Client: The target is a bacterial XRE family transcriptional regulator: MTKKELIGARIKSLRNSKNITQEQLSERTGINPKYLSSIERGKENPTLNTLIRLSETLDVDLWEVFEFVQEESPVMRKNLLISLINEANDEQLKLAVKIFRAIMH

The starting nanobody, numbered sequentially like the target, is: QVQLVESGGGLVRPGGSLRLSCAASGSIFGLSRMGWYRQAPGKQRELVARILTDGTTEYADSVKGRFTISRDNAKNAVYLQMNSLKPEDTAVYYCNARNILLRGGDYWGQGTQVTVSS

A model of the two together, with the target as the first chain:
């Protein structure tokens, strides 16, 4: 996924979590409905002002728009864990093995 | 830190008007979305009106056409003009400020009572 697609998907996810339709969000923000749909599909490069307006209307902090990890696939979750393992020191690895053994039983 | 102090509440007859004021302290007022919420006894707090940092306004359906939100960034103040008041508008009204550029940048006043009664 491109960065624009990740941001668009995140905006859609935040909107859905608030039980707000695209039509309702378009009305509340004054953003054109086709433009909002294109933003959510990752077809647009929205301005900072547009992202601020969306965040204020949705009652989310701006940083939440960029928090893609909540929509990760199983493959992405696996890759994150591998990266953490590769960065871990020996004490962290010992603890991680104990935790994974506990989870897997 | 942002402090919010509401004023202008009171008792009014149906069909009357009140103007609520919210004075904000702090240097980031102009960077904050401002709003009015209300809570009647035994009910959940609900949005009444918001004014975004760019001046865009939003109203609950129940108050559209009767209430007007405005802001004065020079005075660090937000106002709610309430016209054609009804008994169902009776509630404690809270001023809210939210700065979406900060984590947990959500602030509330102590509230002001509005009572609409014959």
């Amino acid at each position: 996924m491109t960065k624009k697609e990740l941001i668009g998907a995140r905006i859609k996810s935040l909107r859905n979590s608030k039980n707000i339709t695209q039509e309702q969000l378009s009305e509340r923000t004054g953003i054109n409905p086709k433009y909002l749909s294109s933003i959510e599909r990752g077809k647009e490069n929205p301005t900072l002002n547009t992202l601020i307006r969306l965040s204020e209307t949705l009652d989310v902090d701006l940083w939440e728009v960029f928090e893609f990890v909540q929509e990760e696939s199983p493959v992405m979750r696996k890759n994150l864990l591998i990266s953490l393992i590769n960065e871990a020191n020996d004490e962290q690895l010992k603890l991680a093995v104990k935790i994974f053994r506990a989870i897997m039983h | 830190q942002v402090q919010l102090v509401e004023s202008g509440g009171g008792l009014v007859r149906p069909g009357g008007s009140l103007r609520l004021s919210c004075a904000a302290s702090g240097s980031i007022f102009g960077l904050s979305r401002m709003g009015w919420y209300r809570q009647a006894p035994g009910k959940q707090r609900e949005l009444v009106a918001r004014i975004l940092t760019d001046g865009t306004t939003e109203y609950a359906d129940s108050v559209k056409g009767r209430f007007t939100i405005s802001r004065d960034n020079a005075k660090n103040a937000v106002y709610l003009q309430m016209n054609s008041l009804k008994p169902e508008d009776t509630a404690v009204y809270y001023c809210n400020a939210r700065n979406i550029l900060l984590r947990g940048g959500d602030y509330w006043g102590q509230g002001t009572q509005v009572t609409v009664s014959s």

Consultant: All structures and binding effects here are computed predictions, not measurements.

Client: The first round swaps nanobody aspartate 54 to serine, threonine 56 to serine, isoleucine 100 to leucine and aspartate 106 to glutamate. What happens?

Consultant: Asp54 forms a salt bridge with target Arg53, Thr56 grazes the target, and Asp106 has no steady contact. Ile100 lies against target Ile52, Ser55, Glu56, Asp61 and Leu62, and hydrogen-bonds to Leu62, backbone to backbone. Predicted affinity falls, with no reliable pose and no single swap to blame.

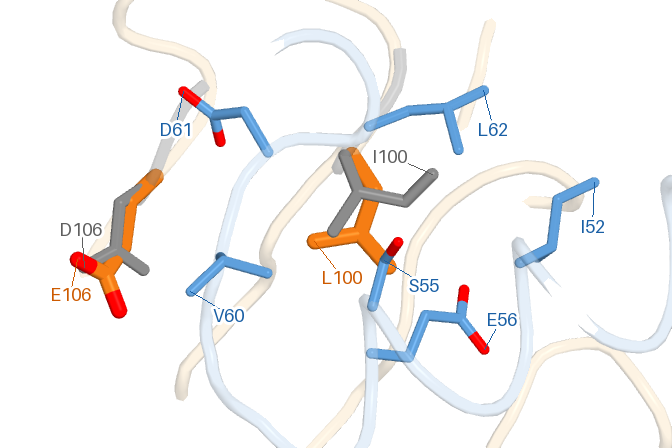
Isoleucine 100 to leucine and aspartate 106 to glutamate near target Ser55 and Leu62, with old side chains gray, new ones orange and the target blue. The close-ups each come from a single predicted structure, whose polar contacts are dashed; the text follows the consensus of the predictions, so the two can differ.

Client: What about isoleucine 100 to valine, at that same CDR3 contact?

Consultant: It is predicted to improve binding and becomes the current lead. Valine keeps target Ser55, Glu56 and the Leu62 backbone bond, though nanobody Arg98 loses its salt bridge to target Asp59. A smaller side chain, still branched beside the backbone, may fit more easily.

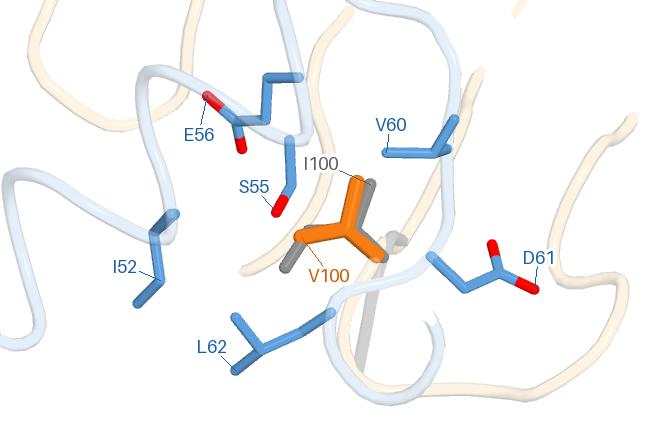
Isoleucine 100 to valine beside target Ser55, Glu56 and Leu62.

Client: And leucine 31 to glycine, aspartate 54 to glutamine and glutamate 58 to asparagine?

Consultant: Leu31 has no steady contact, while Asp54 and Glu58 form salt bridges with target Arg53 and Arg28. Predicted affinity rises, and all three carry forward. Gly31 skims target Glu56, Gln54 rests on target Arg53, and Asn58 hydrogen-bonds to target Arg28's backbone. Nanobody Arg50 no longer sits near that like-charged Arg28, and Arg98 regains target Asp59. Neutral amides may suit this edge, but none is isolated.

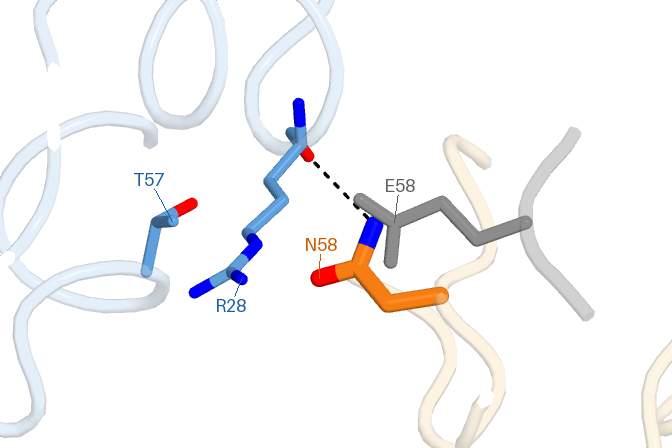
Glutamate 58 to asparagine beside target Arg28 and Thr57.

Client: How about threonine 53 to phenylalanine, threonine 56 to tyrosine and valine 100 to tyrosine?

Consultant: Thr53 hydrogen-bonds to target Glu56, Thr56 grazes target Arg28 to Gly30, and Val100 now touches target Ser55, Glu56 and Asp61. Predicted affinity falls sharply, leaving no dependable pose. The rings may crowd the interface.

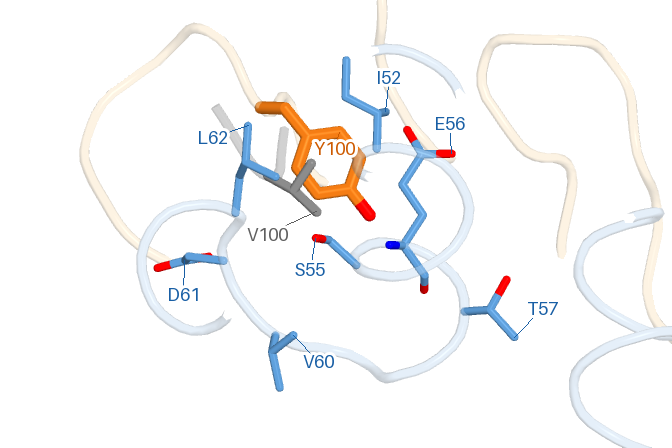
Valine 100 to tyrosine, overlaid near target Ser55 and Glu56.

Client: Glutamine 54 to tyrosine, valine 100 to serine, leucine 101 to methionine and arginine 103 to isoleucine?

Consultant: The old residues touch, respectively, target Arg53, the Ser55 patch, Ile52 with Leu62, and Trp63. This is predicted to impair binding greatly. Tyr54 and Ser100 gain hydrogen bonds to target Asn49 and Ser55, and Ile103 keeps Trp63, but Met101 loses target Leu62 and Arg98 its Asp59 bridge. Lost nonpolar packing may outweigh the new bonds.

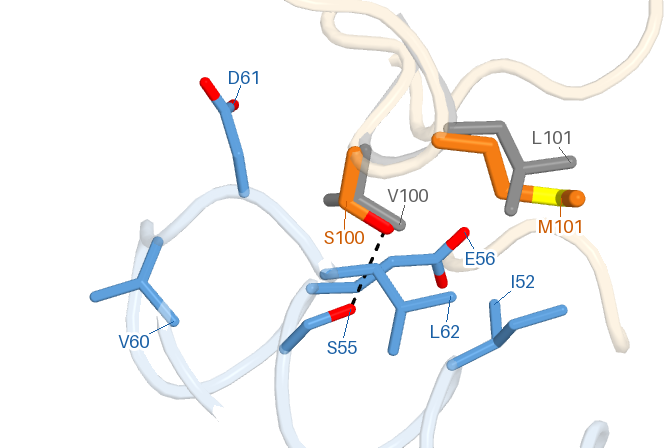
Valine 100 to serine and leucine 101 to methionine near target Ile52, Ser55 and Leu62.

Client: Arginine 50 to lysine, arginine 98 to leucine, valine 100 to leucine and arginine 103 to methionine?

Consultant: Arg50 hydrogen-bonds to target Thr57's backbone, Arg98 pairs with target Asp59 and Asp61, Val100 sits on target Ser55, and Arg103 on target Trp63. Predicted affinity drops steeply, and no pose is trustworthy. Removing charge opposite the aspartates is one plausible cause.

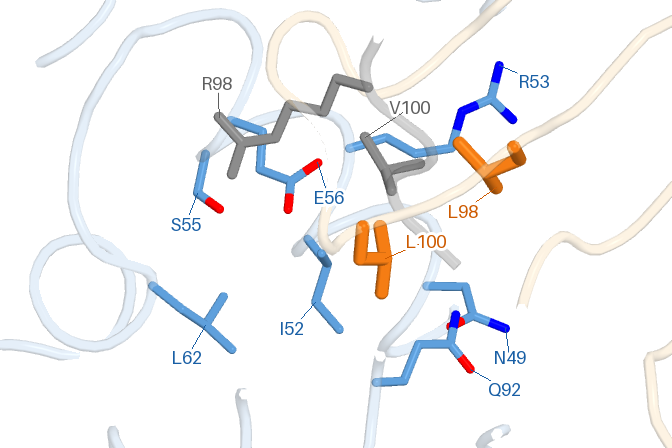
Valine 100 to leucine and arginine 98 to leucine, with target Ile52, Ser55 and Glu56.

Client: What does valine 100 to leucine do alone?

Consultant: Valine nestles against target Ser55, Glu56 and Asp61. The swap is predicted to impair binding severely, with no credible pose. Leucine is the same size as the starting isoleucine but branches farther out, so shape probably matters.

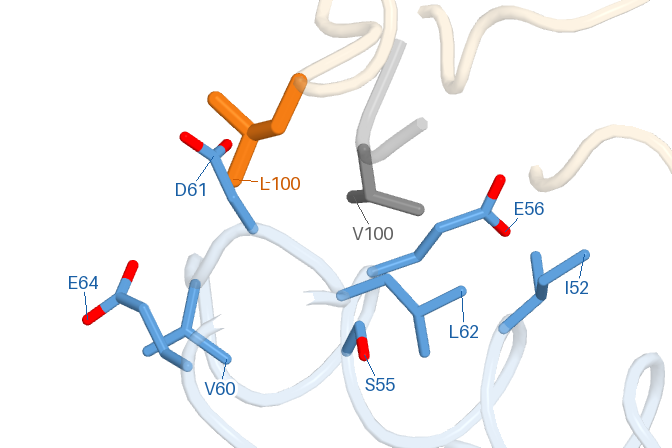
Valine 100 to leucine, overlaid near target Ser55, Glu56 and Asp61.

Client: Suppose valine 100 to leucine comes with arginine 50 to tyrosine, leucine 102 to phenylalanine and arginine 103 to lysine?

Consultant: Besides Val100's contacts, Arg50 meets target Thr57, Leu102 brushes target Asp61 and Arg103 touches target Trp63. Predicted affinity falls far, without a reliable pose. Leu100 could account for that by itself.

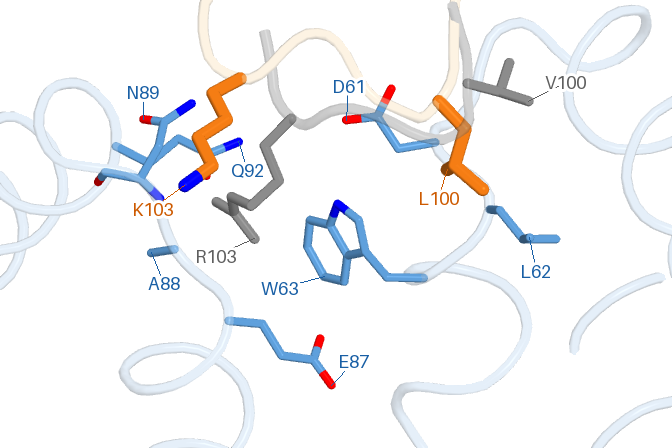
Valine 100 to leucine and arginine 103 to lysine, overlaid near target Asp61 and Trp63.

Client: Arginine 33 to lysine, arginine 98 to methionine and leucine 101 to tyrosine?

Consultant: Arg33, in CDR1, bonds to target Glu56's backbone and, like Arg98, pairs with target Asp59. Leu101 covers target Ile52 and Leu62. The set is predicted to impair binding heavily, and the pose is uncertain. Losing both arginines may leave Asp59 poorly matched.

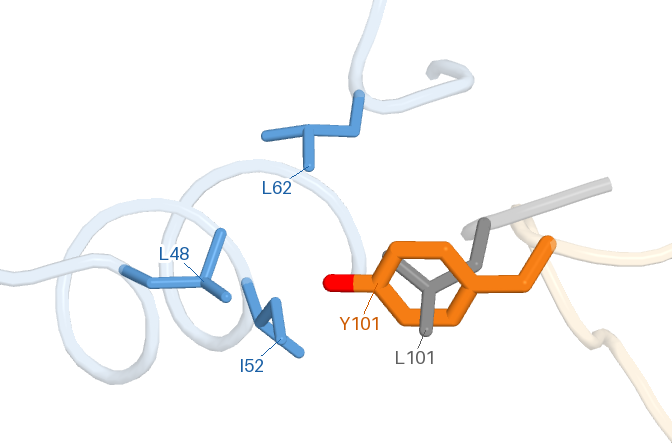
Leucine 101 to tyrosine, overlaid near target Leu48, Ile52 and Leu62.

Client: Threonine 53 to arginine, glutamine 54 to asparagine, asparagine 58 to lysine and valine 100 to leucine?

Consultant: Those CDR2 residues contact target Glu56, Arg53 and Arg28, respectively, and Val100 meets target Ser55. Predicted affinity plunges, and no pose is dependable. Lys58 might repel target Arg28, but Leu100 again obscures the other swaps.

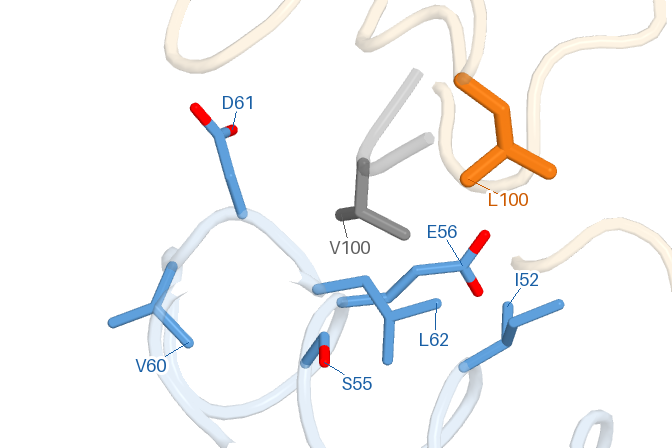
Valine 100 to leucine, overlaid near target Ser55 and Leu62.

Client: Leucine 52 to isoleucine, threonine 56 to serine and arginine 98 to asparagine?

Consultant: Leu52 leans on target Glu56, Thr56 makes only glancing contact, and Arg98 spans target Asp59 and Asp61. Predicted affinity falls markedly, with no convincing pose. Short, neutral asparagine cannot form those salt bridges, which may contribute.

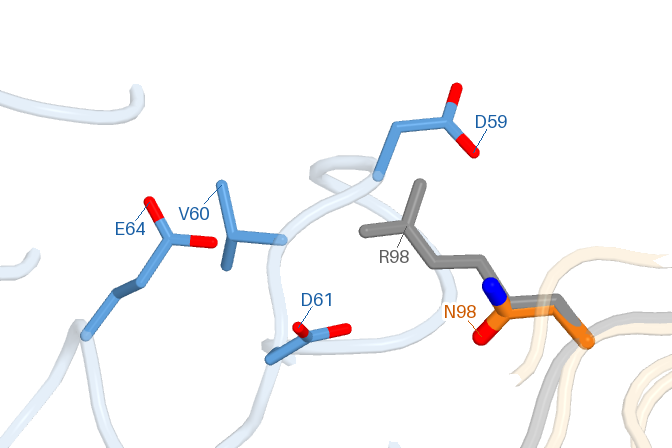
Arginine 98 to asparagine, overlaid near target Asp59 and Asp61.

Client: Glycine 31 to tyrosine, arginine 33 to lysine, threonine 53 to lysine and leucine 101 to phenylalanine?

Consultant: The first three positions surround target Glu56, and Leu101 sits on target Ile52 and Leu62. Together the swaps are predicted to impair binding greatly, and no pose is reliable. Added bulk may disrupt the hydrogen bonds around Glu56.

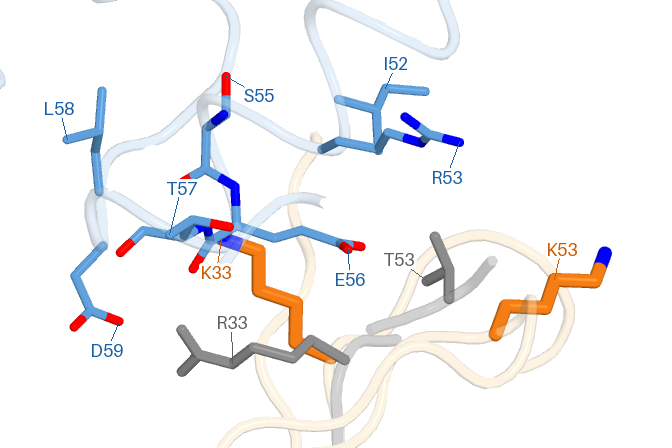
Arginine 33 to lysine and threonine 53 to lysine, overlaid near target Glu56 and Asp59.

Client: Just arginine 98 to threonine?

Consultant: Beyond its salt bridges, Arg98 bonds to target Asp59's backbone and lies along target Val60. Predicted affinity falls sharply, with no trustworthy pose. This isolates Arg98, whose reach and charge both seem to matter.

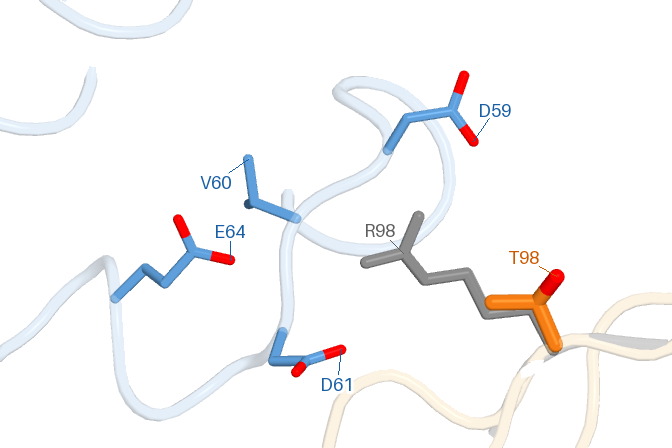
Arginine 98 to threonine, overlaid near target Asp59, Val60 and Asp61.

Client: Just threonine 56 to isoleucine?

Consultant: Thr56 only skims target Arg28, Thr29 and Gly30. The swap is predicted to improve binding and joins the current lead. Ile56 also grazes target Arg53, and Gln54 gains a hydrogen bond to target Asn49's backbone. Such light contact explains little, though CDR2 may settle better.

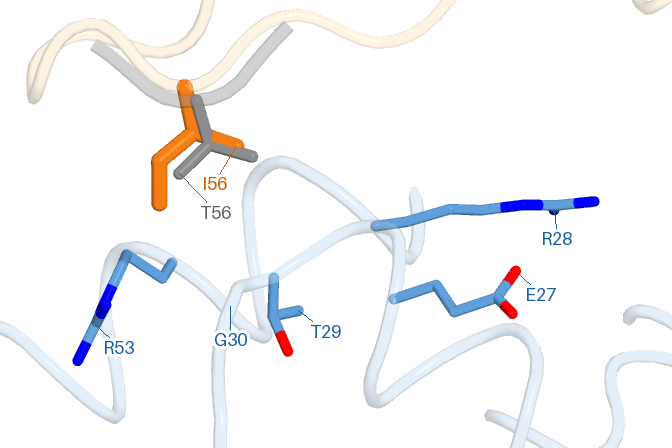
Threonine 56 to isoleucine near target Arg28, Thr29, Gly30 and Arg53.

Client: And valine 100 to proline?

Consultant: Val100 touches target Ser55, Glu56 and Asp61 and bonds to the Leu62 backbone. Predicted affinity drops steeply. Proline keeps all but the Asp61 contact, so the contacts hardly explain the size of the loss. Its ring may strain CDR3.

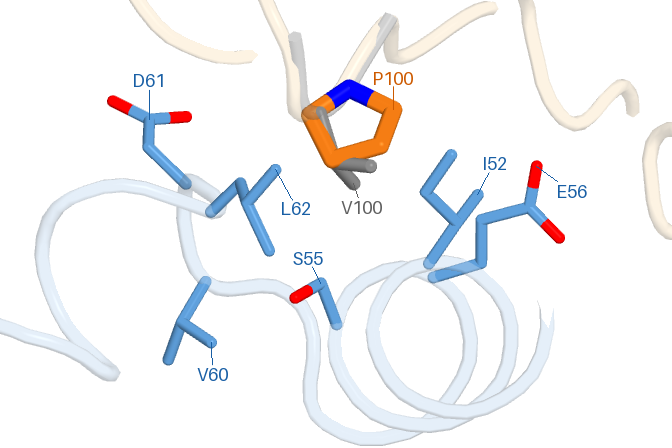
Valine 100 to proline near target Ser55, Glu56 and Leu62.

Client: Threonine 53 to serine, arginine 103 to proline, glycine 105 to alanine and aspartate 106 to asparagine?

Consultant: Thr53 bonds to target Glu56, Arg103 rests on target Trp63, and the other two lack steady contacts. Predicted affinity rises, making this the current lead. Ser53 keeps the hydrogen bonds, Pro103 keeps Trp63, and Leu52 now reaches target Arg53. Ala105 and Asn106 stay clear. Proline and alanine may stiffen CDR3, but no swap can take sole credit.

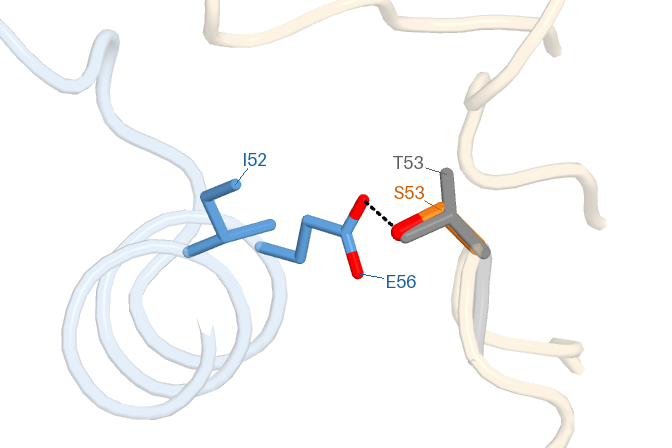
Threonine 53 to serine beside target Ile52 and Glu56.

Client: What about arginine 98 to phenylalanine?

Consultant: Arg98 still pairs with target Asp59 and Asp61. This is predicted to impair binding, so the current lead stays. Phe98 lies against target Asp59 and Val60 without the polar bonds, while Val100 gains target Ile52 and Leu52 loses target Arg53. Packing apparently replaces only part of arginine's contribution.

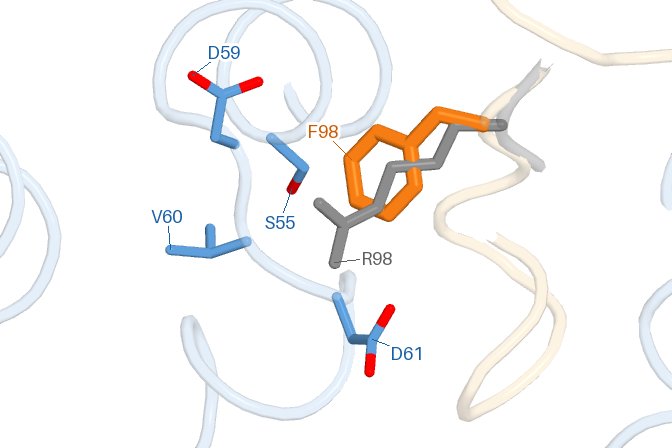
Arginine 98 to phenylalanine near target Asp59, Val60 and Asp61.

Client: Which design is best overall?

Consultant: The one carrying Gly31, Ser53, Gln54, Ile56, Asn58, Val100, Pro103, Ala105 and Asn106. It has a confidently modelled interface and is predicted to bind far better than the start: QVQLVESGGGLVRPGGSLRLSCAASGSIFGGSRMGWYRQAPGKQRELVARILSQGITNYADSVKGRFTISRDNAKNAVYLQMNSLKPEDTAVYYCNARNVLLPGANYWGQGTQVTVSS

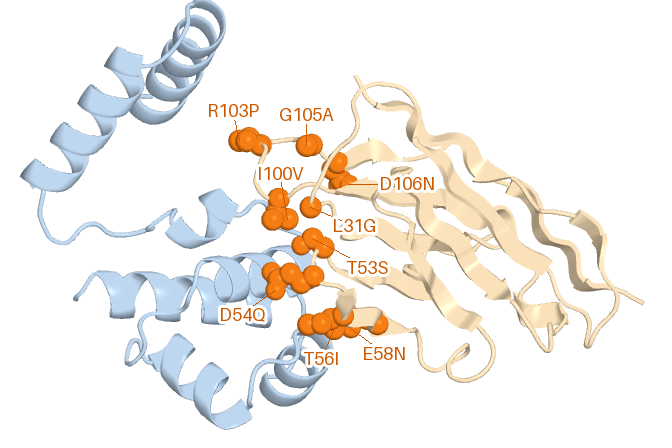
The final complex, with the target pale blue, the nanobody pale orange and changed side chains as orange spheres.

Client: So what does this target want from a binder?

Consultant: The predictions favor arginine at nanobody position 98, facing target Asp59 and Asp61, and compact, branched valine at 100, against target Ser55 and Glu56 with its backbone bonded to Leu62. Single swaps support both, and also isoleucine at the peripheral position 56.

With less direct evidence, they favor Arg33 beside target Asp59, a small hydroxyl side chain at 53 for target Glu56, and neutral amides at 54 and 58 near the target's arginines. Leu52 on target Arg53 and Glu56, Leu101 on target Ile52 and Leu62, and Pro103 on target Trp63 supply packing.

They argue against leucine or proline at 100 and uncharged replacements at 98. Bulky residues at 53 and aromatic ones at 100 or 101 also look risky, though these appear only in combined swaps.